Mutations in a minibinder against molybdopterin-guanine dinucleotide biosynthesis protein B

The target was molybdopterin-guanine dinucleotide biosynthesis protein B from Alphaproteobacteria.

Target sequence: MKVFGIIGGCAAKAGLARNLVAELSARGLRVSTIKHVPDDVDLDRPGTGSWAQREAGAQEIILASGTRQILMRELPAMEAEPDVDALLARLLPVDVVLLEGFRLSPYPKLEAVRAGQDRRLQAMDDPSVCAVTGSAPVAAPVPFLPSSDIGALADFVLAQAAEACRAPGLPAVAPA

Starting binder, 80 residues: SDYVEAVAEVEDLKGKYLGKIIYEKGQVPSIIGKKLLLLDPDKKVNVTISYYDKEDKPIKKRKLKVKAKELKNIKEIINQ

A model of the two together, with the target as the first chain:
Amino acid sequence: MKVFGIIGGCAAKAGLARNLVAELSARGLRVSTIKHVPDDVDLDRPGTGSWAQREAGAQEIILASGTRQILMRELPAMEAEPDVDALLARLLPVDVVLLEGFRLSPYPKLEAVRAGQDRRLQAMDDPSVCAVTGSAPVAAPVPFLPSSDIGALADFVLAQAAEACRAPGLPAVAPA
Amino acid sequence: SDYVEAVAEVEDLKGKYLGKIIYEKGQVPSIIGKKLLLLDPDKKVNVTISYYDKEDKPIKKRKLKVKAKELKNIKEIINQ
Repeated sequence: MKVFGIIGGCAAKAGLARNLVAELSARGLRVSTIKHVPDDVDLDRPGTGSWAQREAGAQEIILASGTRQILMRELPAMEAEPDVDALLARLLPVDVVLLEGFRLSPYPKLEAVRAGQDRRLQAMDDPSVCAVTGSAPVAAPVPFLPSSDIGALADFVLAQAAEACRAPGLPAVAPA
Repeated sequence: SDYVEAVAEVEDLKGKYLGKIIYEKGQVPSIIGKKLLLLDPDKKVNVTISYYDKEDKPIKKRKLKVKAKELKNIKEIINQ
């Protein structure tokens, strides 16, 4: 299972993970994502049964149907960026995992930039940043890839992605 | 209060870049640059904090001088 990251400002990386998922999936690859989100995110809607159970103190909730599963786990206060390898171990086997965020992850990553952005690139300080992407080239110690060329970005991701350091969290099961 | 990301660039008193701390609101701050972790806790440093909105546009900038040990409280400093 190959792993590749996307970092950058909110607007700079907007839609990039989605576009890469669409392109890689169109090539017949199985793709999963892991996104680093703010601590106060809540995708559950007030008034749902699952929301009520979490508000009542449930530590973990699984919603399951024949076609979809959702896991929500309450965590103690975190002192560090979530452990990517622990999260990777929870995924079912796929060909590629895209990390959105996780600036401190050791996995190879693209840094998205906005045109006219006036701030120091992480690529200047972090060798795991292997390319910069955006609408216009910027000075960087790594290649620039146009964000509009999703095919070239997907080629680069596949060429540079690294094997996950841990086995998937679930044992392999026979195909149906 | 209306920012989504703050970037604290840290320099020594002579203007030499030492590293930066990136705070995406609601997440744990990211320290970029191992030299920041090795500073004498009582050494004074210059910090420039740039605040960005959801469009990645700069909305304000703060400059301050602190002891290196205060950088462990960068989240609190950013939100002052």

Every structure and every verdict on binding here was computed rather than measured.

1. The first mutant carried Y17V, Q27L and S30D, and was predicted to bind far worse than the starting design, which served as the reference. In the reference, binder Tyr17 lay against target Arg120 and hydrogen-bonded to Asp125, while binder Gln27 hydrogen-bonded to target His36. Binder Ser30, on the third strand, rested on target Arg103 and Leu104. The mutant could not be placed reliably, so the damage could not be traced to any one mutation.

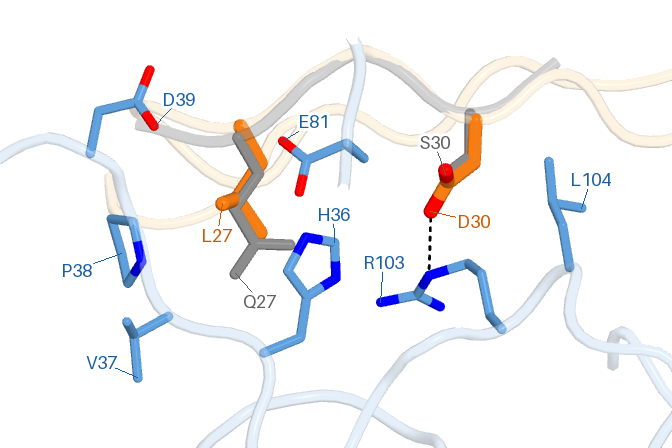
Q27L and S30D near target His36, Val37, Arg103 and Leu104, with old side chains gray, new ones orange and target residues blue. The close-ups each come from a single predicted structure, whose polar contacts are dashed; the discussion ignores those that don't recur across predictions.

2. Given Y17A and Q27N, the binder was expected to bind far worse than the reference. No dependable complex emerged. Alanine could supply neither the ring nor the hydroxyl that Tyr17 had offered target Arg120 and Asp125, and asparagine, a carbon shorter than glutamine, may have fallen short of target His36.

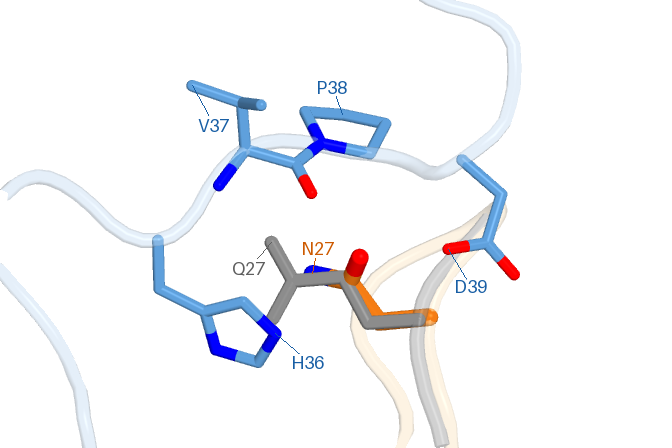
Q27N beside target His36, Val37, Pro38 and Asp39.

3. The combination of G26R, I31W and I32E greatly weakened the predicted interaction. Binder Gly26, in a loop, had made a main-chain hydrogen bond with the backbone of target Asp39. On the third strand, Ile31 had only grazed target Leu104, while Ile32 lay against target Gln122 and Asp125. The model gave no trustworthy arrangement, though losing glycine's flexibility and putting a carboxylate near Asp125 were both plausible costs.

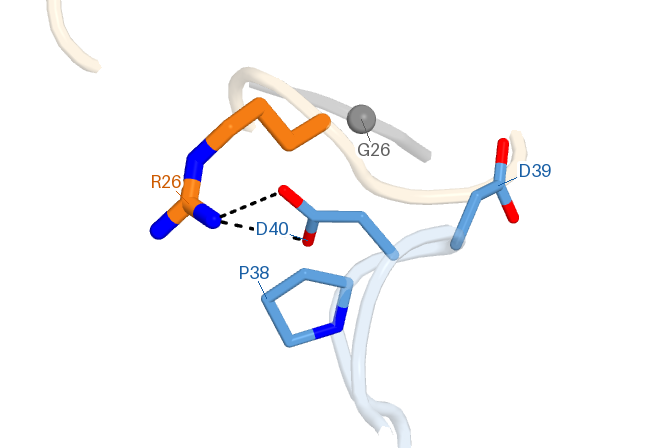
G26R beside target Pro38, Asp39 and Asp40.

4. Next came E5T, K20V and I22R, and the result was modelled as a far looser binder than the reference. Binder Glu5, on the first strand, had formed salt bridges with target Arg103 and Arg119. On the second strand, Lys20 had hydrogen-bonded to the backbone of target Arg120, and Ile22 had leaned on target Arg103. The new contacts were uncertain, but removing an acid and adding an arginine probably suited this basic patch poorly.

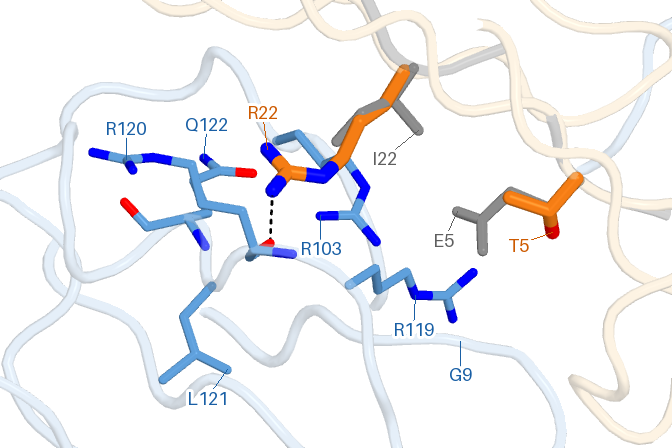
I22R and E5T among target Arg103, Arg119, Arg120 and Gln122.

5. With I22L, Q27D and I31L made, the binder was predicted to bind worse than the reference. The leucines kept the hydrophobic character facing target Arg103 and Leu104 but changed the branching, and aspartate replaced the amide at target His36 with a shorter, charged group. Without a reliable model of the complex, the contacts offered no explanation.

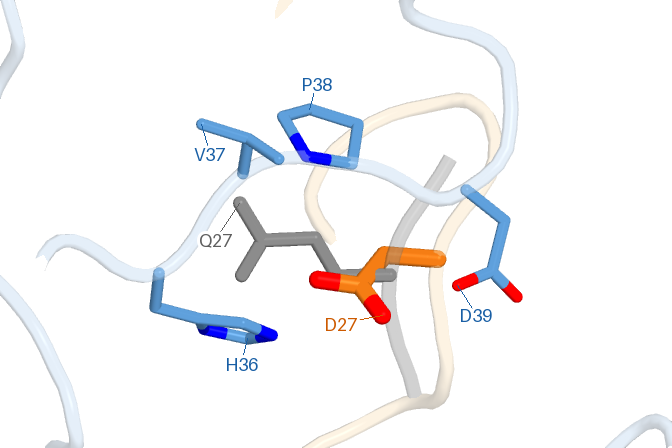
Q27D next to the target loop from His36 to Asp39.

6. Assessed together, Y17R, G26N and D56Y fell far below the reference in predicted binding. Binder Asp56, in a loop, had hydrogen-bonded to the backbone of target Cys10, Ala11 and Ala12 at the start of a helix, where exposed amides typically welcome a carboxylate. Tyrosine seemed a poor substitute, but the binder's Tyr17 and Gly26 were lost too, and the mutant had no convincing placement.

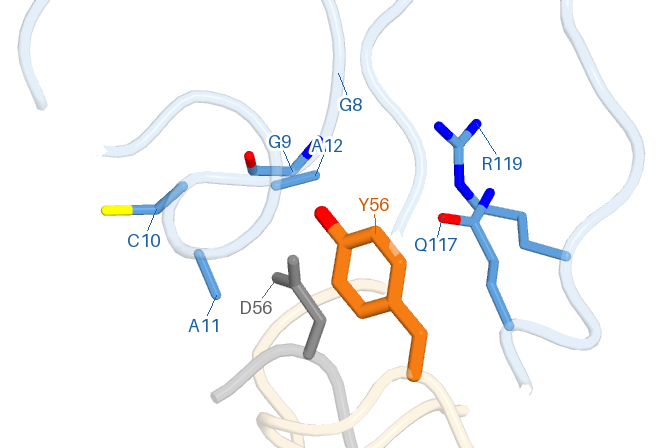
D56Y near target Gly9, Cys10, Ala11 and Ala12.

7. Once given V7I, E24F and V28I, the binder was expected to bind worse than the reference. Packing actually grew: binder Ile7 settled against target Arg119, and Ile28 added target Met78 to the Glu79 and Ala80 that valine had touched. Binder Phe24 lay on target Cys10 and Arg103, but the salt bridge from Glu24 to that arginine was gone. The extra packing apparently did not repay the lost charge pair.

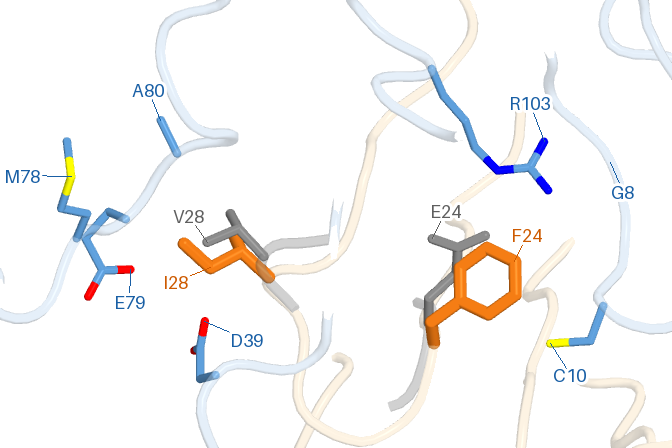
V28I and E24F with target Met78, Glu79, Ala80, Cys10 and Arg103.

8. The thing to know about E9Q, Q27L and I31V was that they left the predicted interaction about unchanged. Binder Leu27 gave up the hydrogen bond to target His36 but lay along His36, Val37 and Pro38, suggesting that packing could stand in for it. Binder positions 9 and 31 stayed at the fringe of target Arg120 and Leu104. The starting design remained the reference.

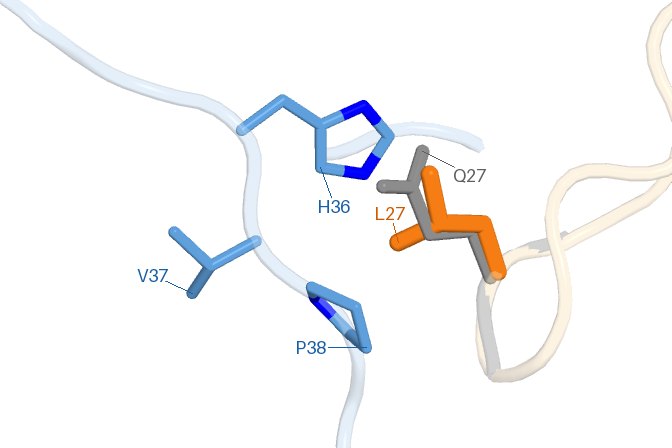
Q27L with target His36, Val37 and Pro38.

9. Under evaluation next were E24D, S30H and D56R, which gave a far looser predicted binder than the reference. Its position on the target was unresolved. Arginine at binder position 56 reversed the charge facing the helix start at target Cys10, and histidine may have crowded target Arg103 and Leu104 where serine had fitted. Neither effect was isolated.

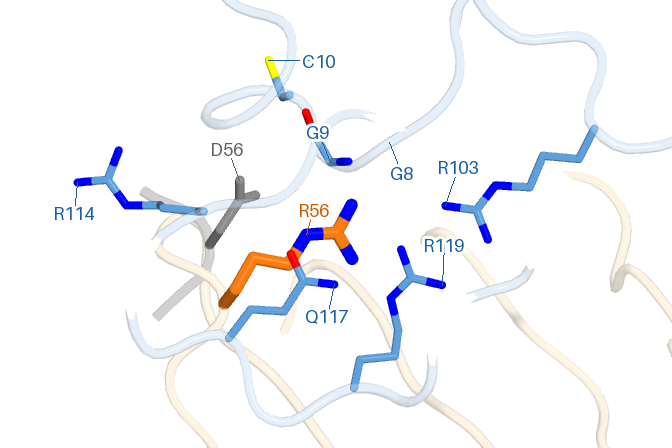
D56R near target Gly9, Cys10, Arg114 and Arg119.

10. When Y52A and K54V were made, the binder was predicted to bind worse than the reference. Binder Tyr52, on the fourth strand, had rested against target Arg119, which alanine scarcely reached. Binder position 54 stayed marginal to target Cys10 and Ala11, so the missing ring was the likelier cause. New contacts elsewhere, including a salt bridge from binder Glu24 to target Lys13, did not compensate.

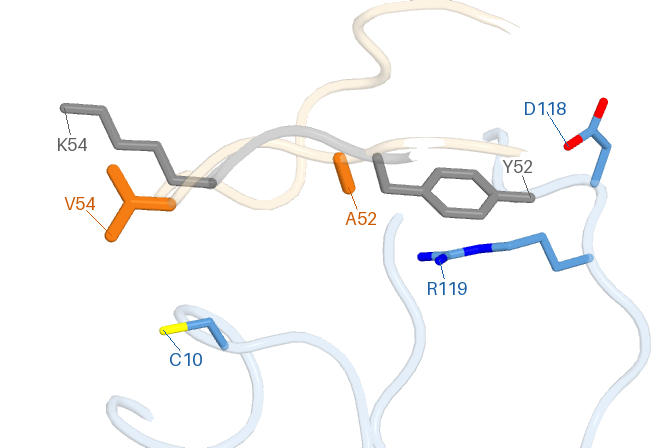
K54V and Y52A with target Cys10, Asp118 and Arg119.

11. Assessed with E24D, I31V and K57N, the binder outperformed the reference in the prediction and replaced it, carrying all three mutations forward. Binder Asp24 kept the salt bridge to target Arg103, while Val31 and Asn57 only brushed target Leu104 and Arg114, as their predecessors had. The contacts did not explain the gain, although removing a positive charge near Arg114 may have helped.

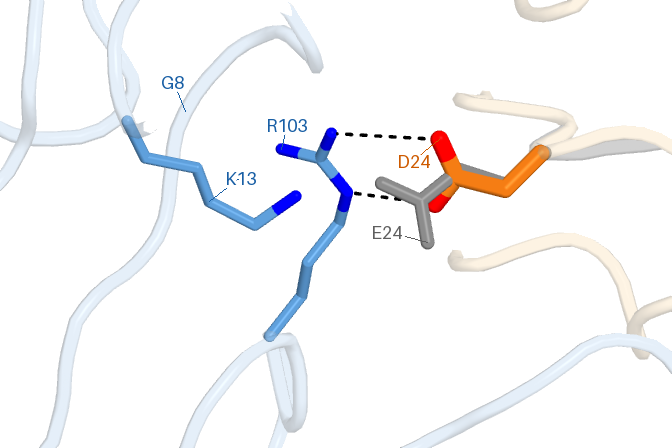
E24D with target Gly8, Lys13 and Arg103.

12. Given K20M and K54E, the binder was expected to bind far better, and it became the reference with both mutations kept. Binder Met20 traded lysine's hydrogen bond to the backbone of target Arg120 for packing against Arg120 and Gln122. Binder position 54 still hardly met target Cys10 and Ala11, and binder Gln27 gained a hydrogen bond to the backbone of target His36. Better packing and less positive charge near a basic surface could both have contributed.

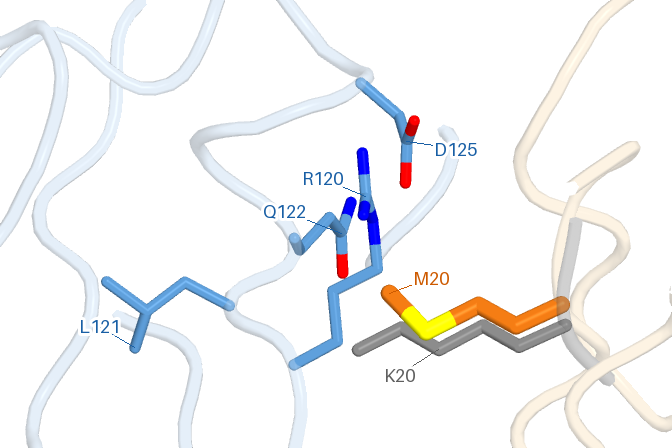
K20M with target Arg120, Leu121, Gln122 and Asp125.

13. What D24Q, E54D and D56W did was greatly weaken the predicted interaction relative to the new reference. Binder Gln24 reduced the salt bridge with target Arg103 to a hydrogen bond. Binder Trp56 spread over target Gly8, Gly9, Arg114, Gln117 and Arg119, but lacked aspartate's hydrogen bonds to the helix backbone. Binder Gln27 also lost a hydrogen bond to target His36. Broad contact seemed a poor exchange for well-placed acids.

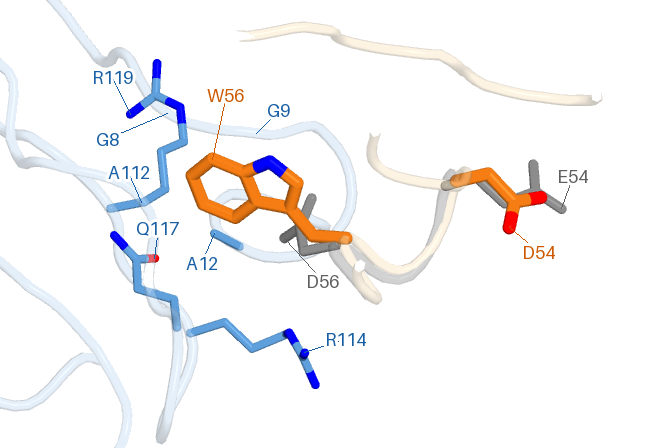
D56W and E54D near target Gly8, Gly9, Arg114, Gln117 and Arg119.

14. It was then the turn of E5I, E9I and Y17T, and the mutant was computed to be a far looser binder than the reference. The isoleucines lay against target Arg119 and Arg120, but the salt bridges of binder Glu5 vanished. Binder Thr17 made neither of tyrosine's hydrogen bonds to target Arg120 and Asp125. Binder Asp56 also paired with target Arg119 and let go of the Cys10 and Ala11 backbone, so the harm may have spread beyond the mutated sites.

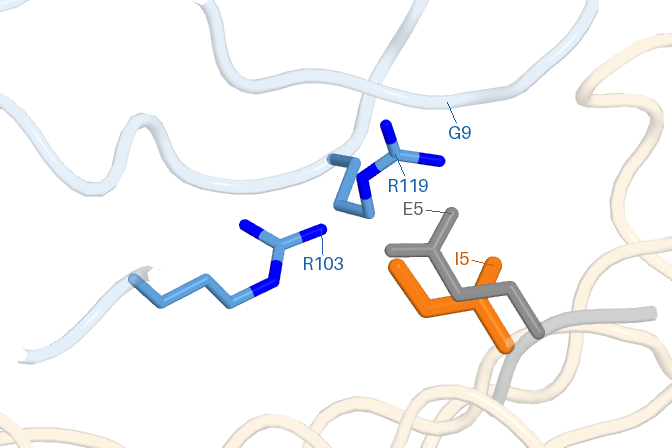
E5I with target Gly9, Arg103 and Arg119.

15. With Q27M and V28P in place, the binder was predicted to bind about as well as the reference, which was retained. Binder Met27, like leucine earlier, gave up hydrogen bonding and lay along target His36, Val37 and Pro38. Binder Pro28 kept valine's contacts with target Glu79 and Ala80. These loop positions appeared tolerant as long as the packing survived.

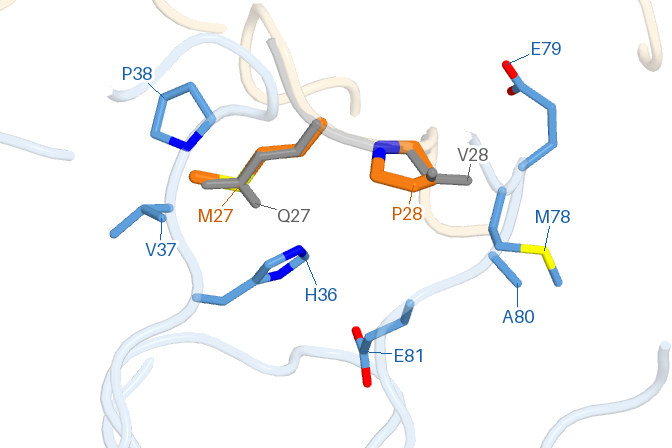
Q27M and V28P with target His36, Val37, Pro38, Glu79 and Ala80.

16. Assessed as a set, E9Q, D24E and V28P performed like the reference in the prediction and were not kept. Binder Glu24 still paired with target Arg103, suggesting that charge mattered more than length there. Binder Gln9 stayed peripheral, and Pro28 again rested on target Glu79 and Ala80. A new salt bridge from binder Lys75 to target Glu79 brought no evident net gain.

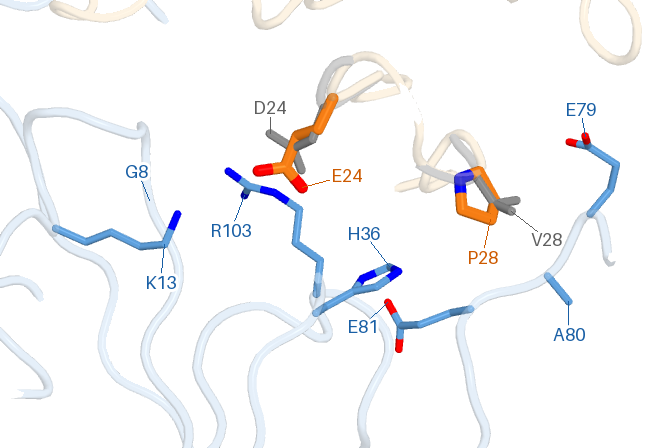
V28P and D24E with target Glu79, Ala80, Lys13 and Arg103.

The best design overall was mutant 12, carrying K20M, E24D, I31V, K54E and K57N. Its interface was modelled with confidence, and it was predicted to bind far better than the start.

Final sequence: SDYVEAVAEVEDLKGKYLGMIIYDKGQVPSVIGKKLLLLDPDKKVNVTISYYDEEDNPIKKRKLKVKAKELKNIKEIINQ

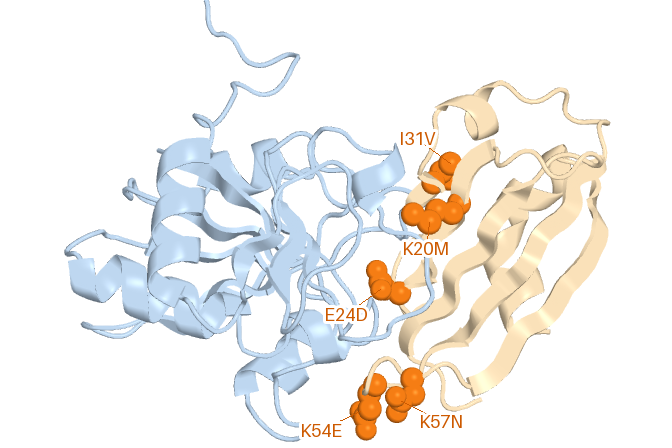
The whole final complex, with the target pale blue, the binder pale orange and side chains that differ from the start as orange spheres.

The predictions favored a binder that met the target's arginines with acids and close packing. On the binder, that meant Glu5 for target Arg103 and Arg119, either acid at position 24 for Arg103, and Asp56 for the target backbone from Cys10 to Ala12. Binder Tyr17 and Tyr52 laid aromatic rings against target Arg120 and Arg119, supported by the hydrophobic binder residues Met20, Ile22 and Ile32. The better designs also kept the small Gly26 and Ser30, whereas position 27 accepted glutamine, leucine or methionine, and position 28 valine or proline.

The predictions disfavored mutants that exchanged those acids for neutral or basic residues, shrank the tyrosines or shortened Gln27 to asparagine or aspartate. Both gains removed lysines, which argued for avoiding positive charge on this face. Since every mutant combined mutations, each of these preferences remained an inference.